The starting design was a 119-residue nanobody directed at a type IV pilus assembly protein from Geobacteraceae. Its three CDR loops lay against the target's helices, with CDR3 also reaching a neighbouring strand.

Target sequence: MIEQRRFHRVRFTAKSELNHNDITYQGQLENISLSGALVSCIDGIIVPQGEECTLTVYLDWENLPLRLVVEIIHASFTMVGMKFVSCDADTKGRLYKLMERVTTEPDRLRNELRLLDRESD

Starting sequence: QVQLVESGGGLVQAGGSLRLSCGASGTISSIVEMGWYRQASGKQRELVASIYSDGGTDYADSVKGRFTISRDNAKNTVYLQMNSLKPEDTAVYYCKALGFDTERLKKYWGQGTQVTVSS

This is the structural model for those sequences.
């Protein structure tokens, strides 16, 4: 896969779960962006590329987890790459606040916001 | 329905100062940027200043050192302090906010406030 990422990825570890058709895979978030994530699953995963899952990310500083509908882009052994498909408005804003909290490149995050602003027209 | 309400415009002599305020009415679930744009007669709307939710700011080159944007997080209000005003600052000033609504980034605009700088 040679897709150029339009949104920077930040290394950020957090307990996570991936749910597909009522099967829950326990895992750990490895990195995250405004548009996608990489998750390592403890017991491996058997979800085909292109399938939708629900990603749940648990944050240490608050009780309400992030929940996103994702599409599996690549799964190799225990590593699963995904893109975000949908979420609640509160979750999208909370994802942005997470990125503000964990990024070491705030200017890149602001440029990404400008891209989203332009595309929302 | 969210509305942005501007205040503080008016007529001022060159060299003077004005302070614009913009407050949101209604609910924006997550505001990530607020700012000011202006449109002079016969010209395109242009950025004046923006402030991001992390406190970062951007300014148009023409206002750097004269204008200051600030935000009162408790009141969900943004201010533009305009000092050393020049006749070329004459324009309608619009407040803009960006926030997430459902899955999408949404733009909100105020109705504008006139600033007129006389020589």

All structures were computed, and each effect came from comparing predicted interfaces rather than from measurement. Each step altered the best binder so far, called the template.

The first step combined Glu33Leu in CDR1 and Gly56Ala in CDR2, at positions that grazed target Leu113 and Arg110, respectively. Relative to the template, the pair was predicted to benefit binding and was kept. Leu33 remained a marginal contact, while Ala56 packed against target Arg110. Either the added methyl group or the removed charge could have helped.

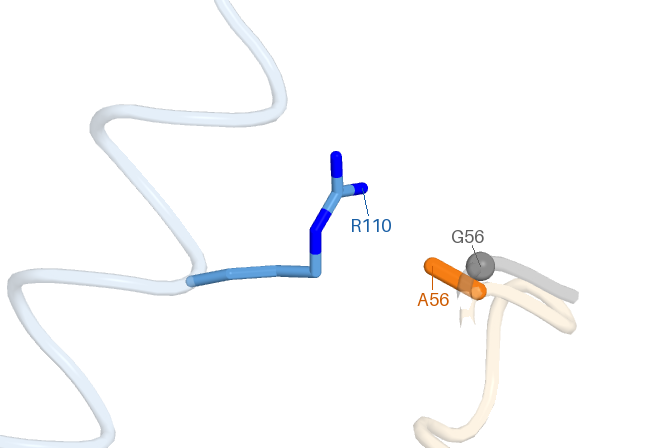
Gly56Ala beside target Arg110, with the old residue gray, the new one orange and the target blue. Here and below, any dashes link polar atoms that lie close in one sampled model; the discussion ignores those that don't recur across predictions.

Phe100Met replaced a CDR3 ring that rested on target Lys92, Gly93 and Tyr96. Predicted binding deteriorated sharply, and the change was dropped. The variant could not be placed reliably, suggesting that a flexible chain could not substitute for a flat ring on this helix.

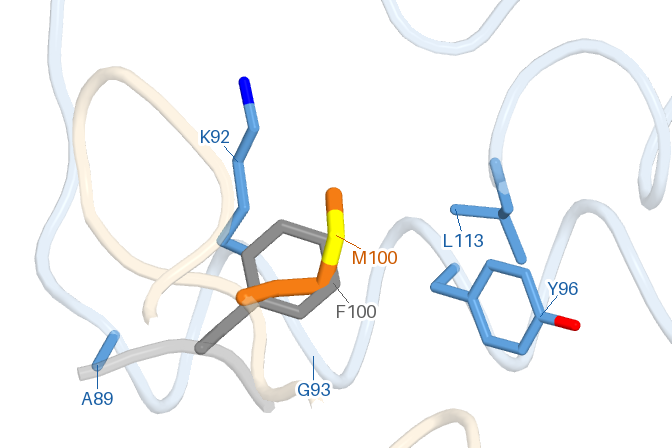
Phe100Met with target Lys92, Gly93 and Tyr96.

Leu98Ile and Leu105Ile altered CDR3 leucines that both touched target Asp117, the latter also meeting Leu113 and Leu116. Modelled binding persisted essentially unchanged, and the template stood. Ile105 lost target Leu113, but binder Leu33 and Phe100 gained it, perhaps compensating.

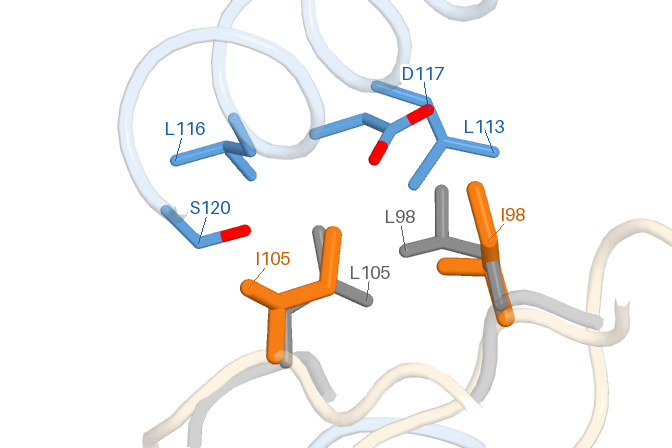
Leu98Ile and Leu105Ile with target Leu113, Leu116 and Asp117.

Thr102Gly removed the side chain of a CDR3 residue whose backbone hydrogen-bonded to that of target Ala89. The change was predicted to make the nanobody bind better and was adopted. Gly102 only brushed target Ala89 and Lys92, binder Glu103 gained target Cys87, and binder Ser29 lost a bond to target Asp90. Glycine's flexibility may have let the loop settle more easily.

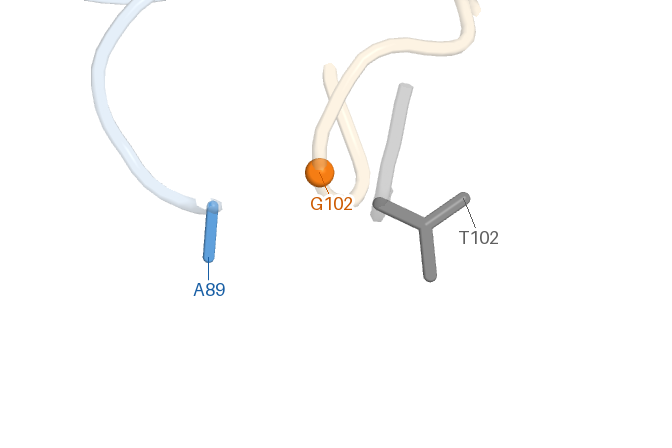
Thr102Gly beside target Ala89.

Tyr52Asp in CDR2 was paired with Leu105Met. The tyrosine had covered target Arg110 and Leu113 and hydrogen-bonded to Arg114, while the leucine met target Leu113 and Leu116. The changes rendered the binder far less potent in the prediction and were discarded. No dependable arrangement emerged; loss of the ring was a plausible cause, though not isolated.

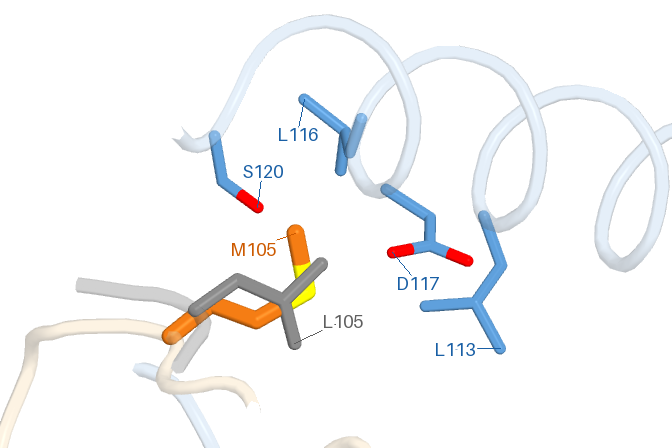
Leu105Met, laid onto the earlier design's pose, with target Leu113, Leu116 and Asp117.

Glu103Leu changed a CDR3 residue that lay against target Ser86 and Cys87 and bonded to the latter's backbone. It was computed to be beneficial for binding and was carried forward. Leu103 spanned target Phe84, Val85, Ser86 and Cys87, and binder Phe100 gained target Leu113 and Leu116. A nonpolar side chain apparently suited this strand better than a carboxylate.

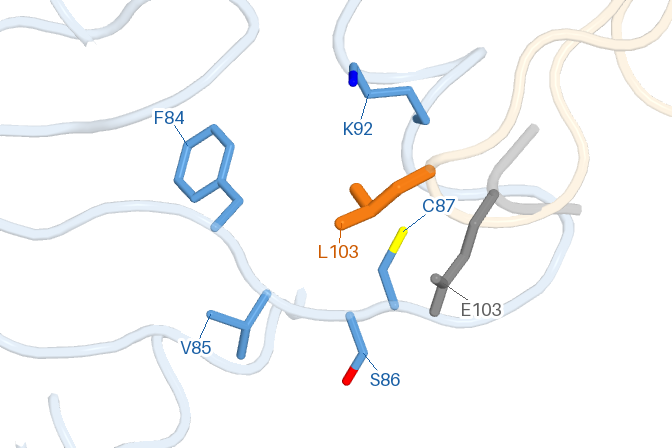
Glu103Leu with target Phe84, Val85, Ser86 and Cys87.

Ile28Thr altered a CDR1 position with no consistent target contact. Predicted binding remained comparable, and the template was retained. Threonine also made no lasting contact, which probably explained the indifference.

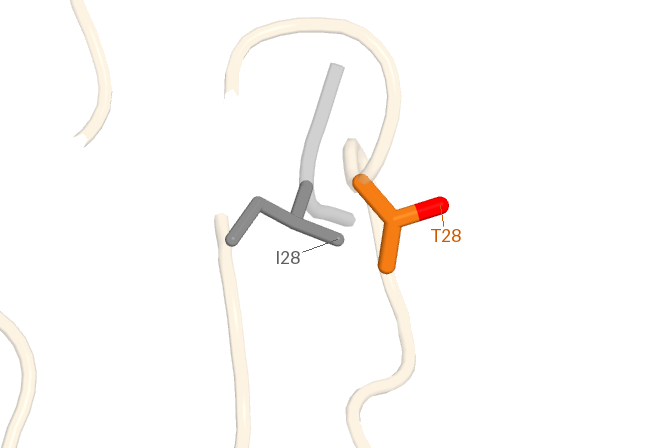
Ile28Thr, with no target residue close enough to draw.

Lys107Tyr replaced a CDR3 lysine that held target Asp117 through a salt bridge, packing and a bond to its backbone. For this variant, expected binding deteriorated greatly, so lysine stayed. Tyr107 still touched and hydrogen-bonded to Asp117, but the salt bridge was gone, as was that from binder Lys96. This acidic stretch seemed to need positive charge.

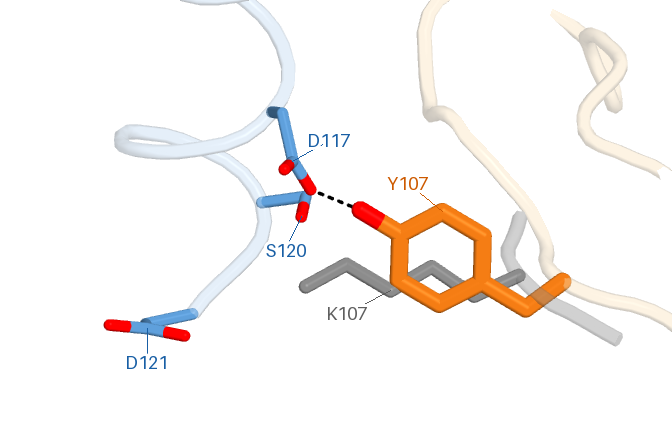
Lys107Tyr with target Asp117, Ser120 and Asp121.

Lys96Asn and Leu103Ser changed CDR3 residues that respectively paired with target Asp117 and covered target Phe84 through Cys87. Together they made the nanobody bind far worse in the model and were rejected. Asn96 had no stable partner, and Ser103 merely skimmed target Cys87 and Lys92. The lost salt bridge, the lost packing or both could have been responsible.

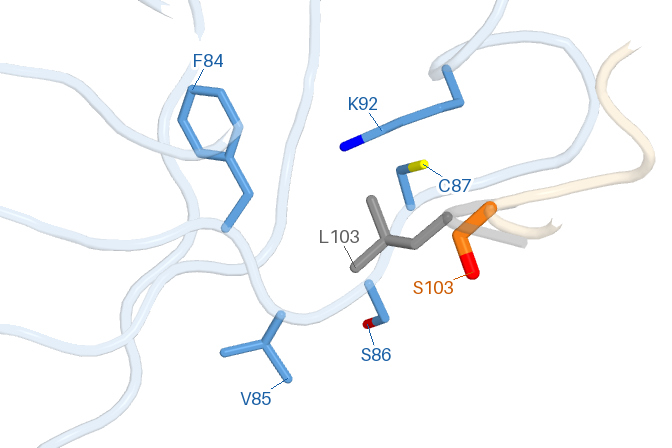
Leu103Ser with target Phe84 through Cys87 and Lys92.

Asp54Asn in CDR2 accompanied the reversion Gly102Thr. Asp54 had formed a salt bridge with target Arg110 while touching the like-charged Glu100, and Gly102 in this template bonded to the backbone of target Ala89. The pair was predicted to render the binder much less potent and was dropped. Asn54 lost the bridge, whereas Thr102 kept the backbone bond and added target Cys87. The bridge may have outweighed any repulsion, although undoing the earlier glycine gain could also have contributed.

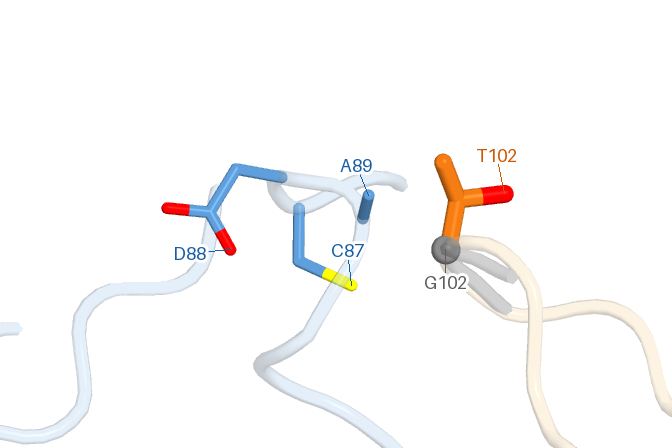
Gly102Thr with target Cys87, Asp88 and Ala89.

Phe100Gln removed a ring that by now contacted target Lys92, Gly93, Tyr96, Leu113 and Leu116. It was predicted to be highly detrimental to binding and was not kept. As with methionine, the binder's placement became uncertain, consistent with a need for an aromatic anchor.

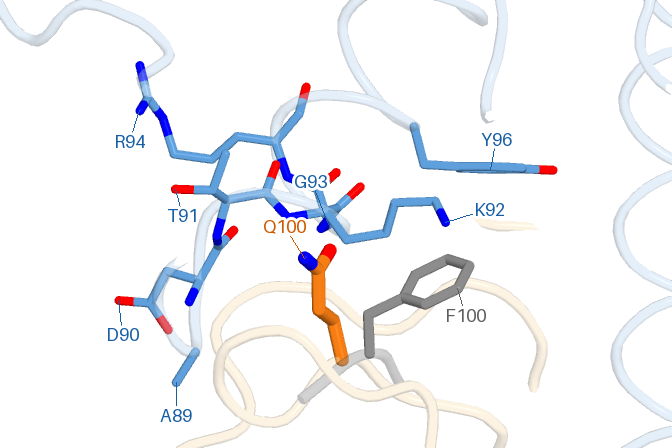
Phe100Gln, laid onto the earlier design's pose, with target Lys92, Gly93 and Tyr96.

Ser53Lys lengthened a CDR2 residue that touched target Lys97 and hydrogen-bonded to Glu100. Computed binding deteriorated severely, and serine stayed. Lys53 hardly reached target Glu100, and its bulk or repulsion from target Lys97 may have prevented a useful salt bridge.

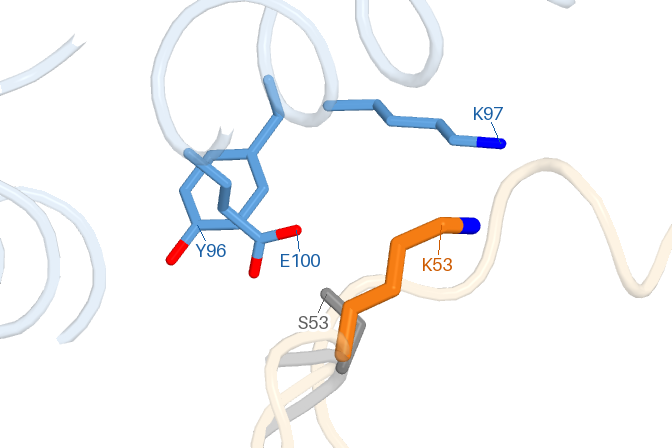
Ser53Lys with target Tyr96, Lys97 and Glu100.

Asp101Asn neutralized a CDR3 residue in glancing contact with target Ala89. For this variant, predicted binding persisted much as before, leaving the template in place. Asn101 was equally peripheral, although binder Lys107 gained packing against target Asp121. The charge here appeared dispensable.

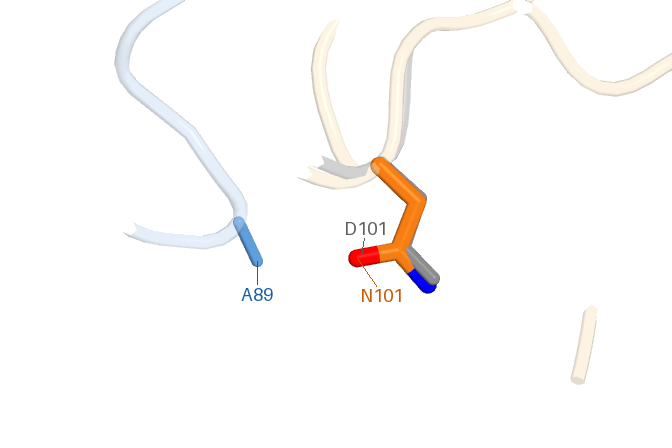
Asp101Asn beside target Ala89.

Tyr52Phe removed the hydroxyl from the ring that hydrogen-bonded to target Arg114, and Leu98Ser replaced a leucine lying against target Asp117. The changes were predicted to make the nanobody bind better, and both entered the template. Phe52 rested on target Arg110, Leu113 and Arg114, and Ser98 hydrogen-bonded to target Asp117. Binder Leu33 gained target Leu113 and Asp117, while binder Ser53 and Asp54 lost some contacts. A polar partner plausibly suited Asp117, but neither change was tested alone.

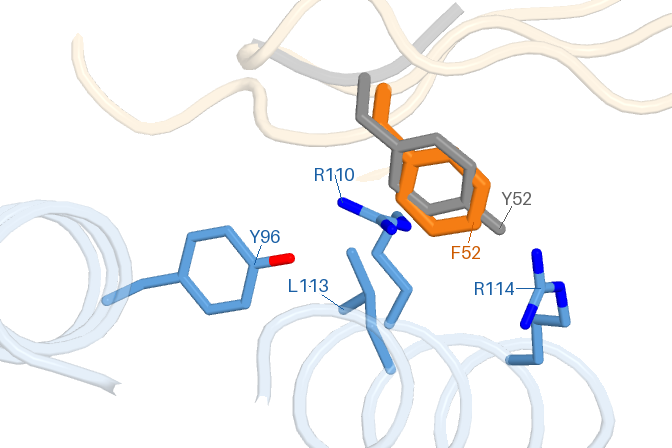
Tyr52Phe with target Tyr96, Arg110, Leu113 and Arg114.

Phe52Tyr restored the hydroxyl near target Arg114, while Leu103Phe enlarged the residue covering target Phe84 through Cys87. The pair rendered the binder less potent in the model and was set aside. Tyr52 regained its hydrogen bond and Phe103 added packing against target Lys92, but binder Leu33 lost target Leu113, and binder Lys96 and Lys107 lost or switched bonds to the target backbone. The extra bulk may have shifted the fit.

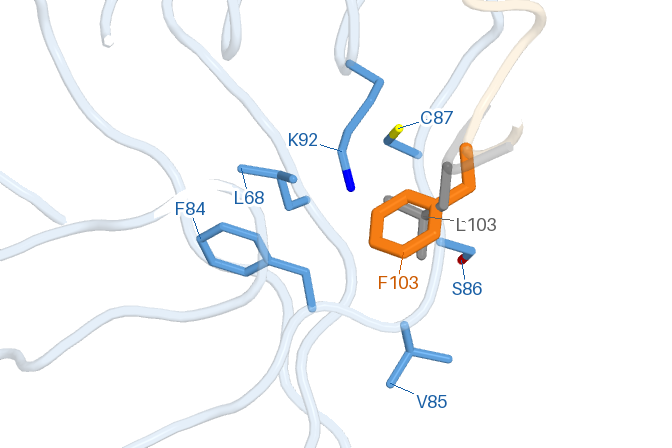
Leu103Phe with target Leu68, Phe84 through Cys87, and Lys92.

Asp58Gln altered the CDR2 salt-bridge partner of target Arg114, and Phe100Trp enlarged the ring lying across the target helices. The combination was expected to be detrimental to binding and was rejected. Gln58 touched and hydrogen-bonded to target Arg114, and Trp100 kept the same partners, but contacts from binder Ser29, Leu33 and Gly102 disappeared. Lost charge pairing or crowding could have accounted for this.

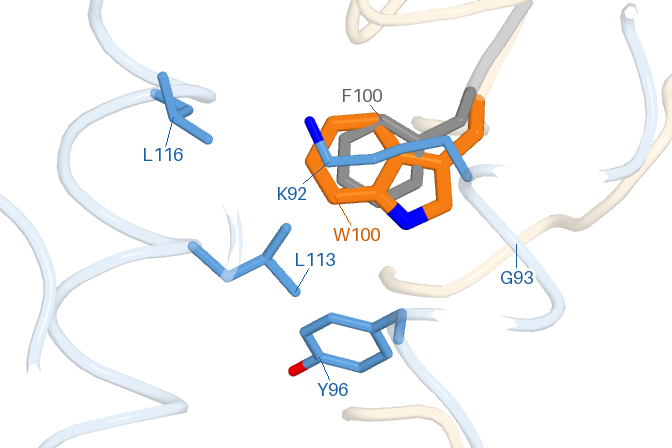
Phe100Trp with target Lys92, Gly93, Tyr96, Leu113 and Leu116.

Val32Phe in CDR1 came with Lys107Asn. The valine had touched target Tyr96 and Leu113, while the lysine paired with target Asp121 and bonded to the backbones of Leu116 and Glu119. Predicted binding deteriorated steeply, and the template stood. Phe32 kept valine's partners, but Asn107 bonded only to target Ser120. Loss of positive charge was again a likely factor, although the larger ring could not be excluded.

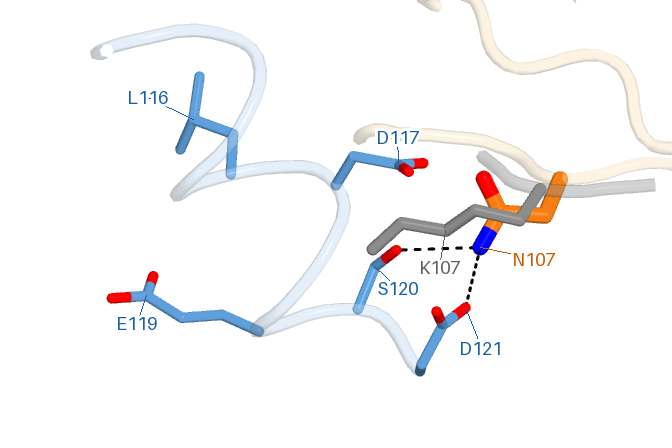
Lys107Asn with target Leu116, Asp117, Glu119, Ser120 and Asp121.

The best design carried Glu33Leu, Tyr52Phe, Gly56Ala, Leu98Ser, Thr102Gly and Glu103Leu. It was predicted to bind far better than the start, through a confidently modelled interface.

Final sequence: QVQLVESGGGLVQAGGSLRLSCGASGTISSIVLMGWYRQASGKQRELVASIFSDGATDYADSVKGRFTISRDNAKNTVYLQMNSLKPEDTAVYYCKASGFDGLRLKKYWGQGTQVTVSS

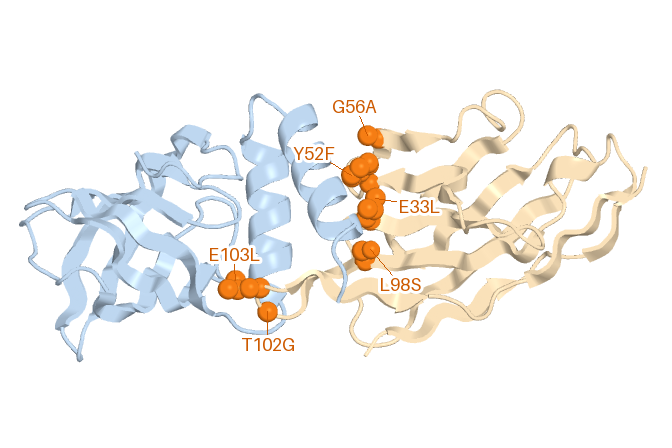
The final complex, with the target pale blue, the binder pale orange and side chains differing from the start as orange spheres.

Overall, the predictions favored a binder with a nonpolar centre: Phe100 across the target helices, Leu103 on the strand, and Val32, Leu33, Leu105 and an aromatic residue at 52 around target Leu113. They favored complementary charges on either side, with binder Asp54 and Asp58 facing target Arg110 and Arg114, and binder Lys96 and Lys107 facing target Asp117 and Asp121. Small residues suited binder positions 53 and 102 and, within paired changes, 56 and 98, while 28 and 101 tolerated the substitutions tried. The clearest things to avoid were a nonaromatic residue at 100, lysine at 53 and loss of the lysine at 107. Paired changes also argued, less directly, against removing the other salt bridges or the ring at 52, and against added bulk at 32, 100 or 103.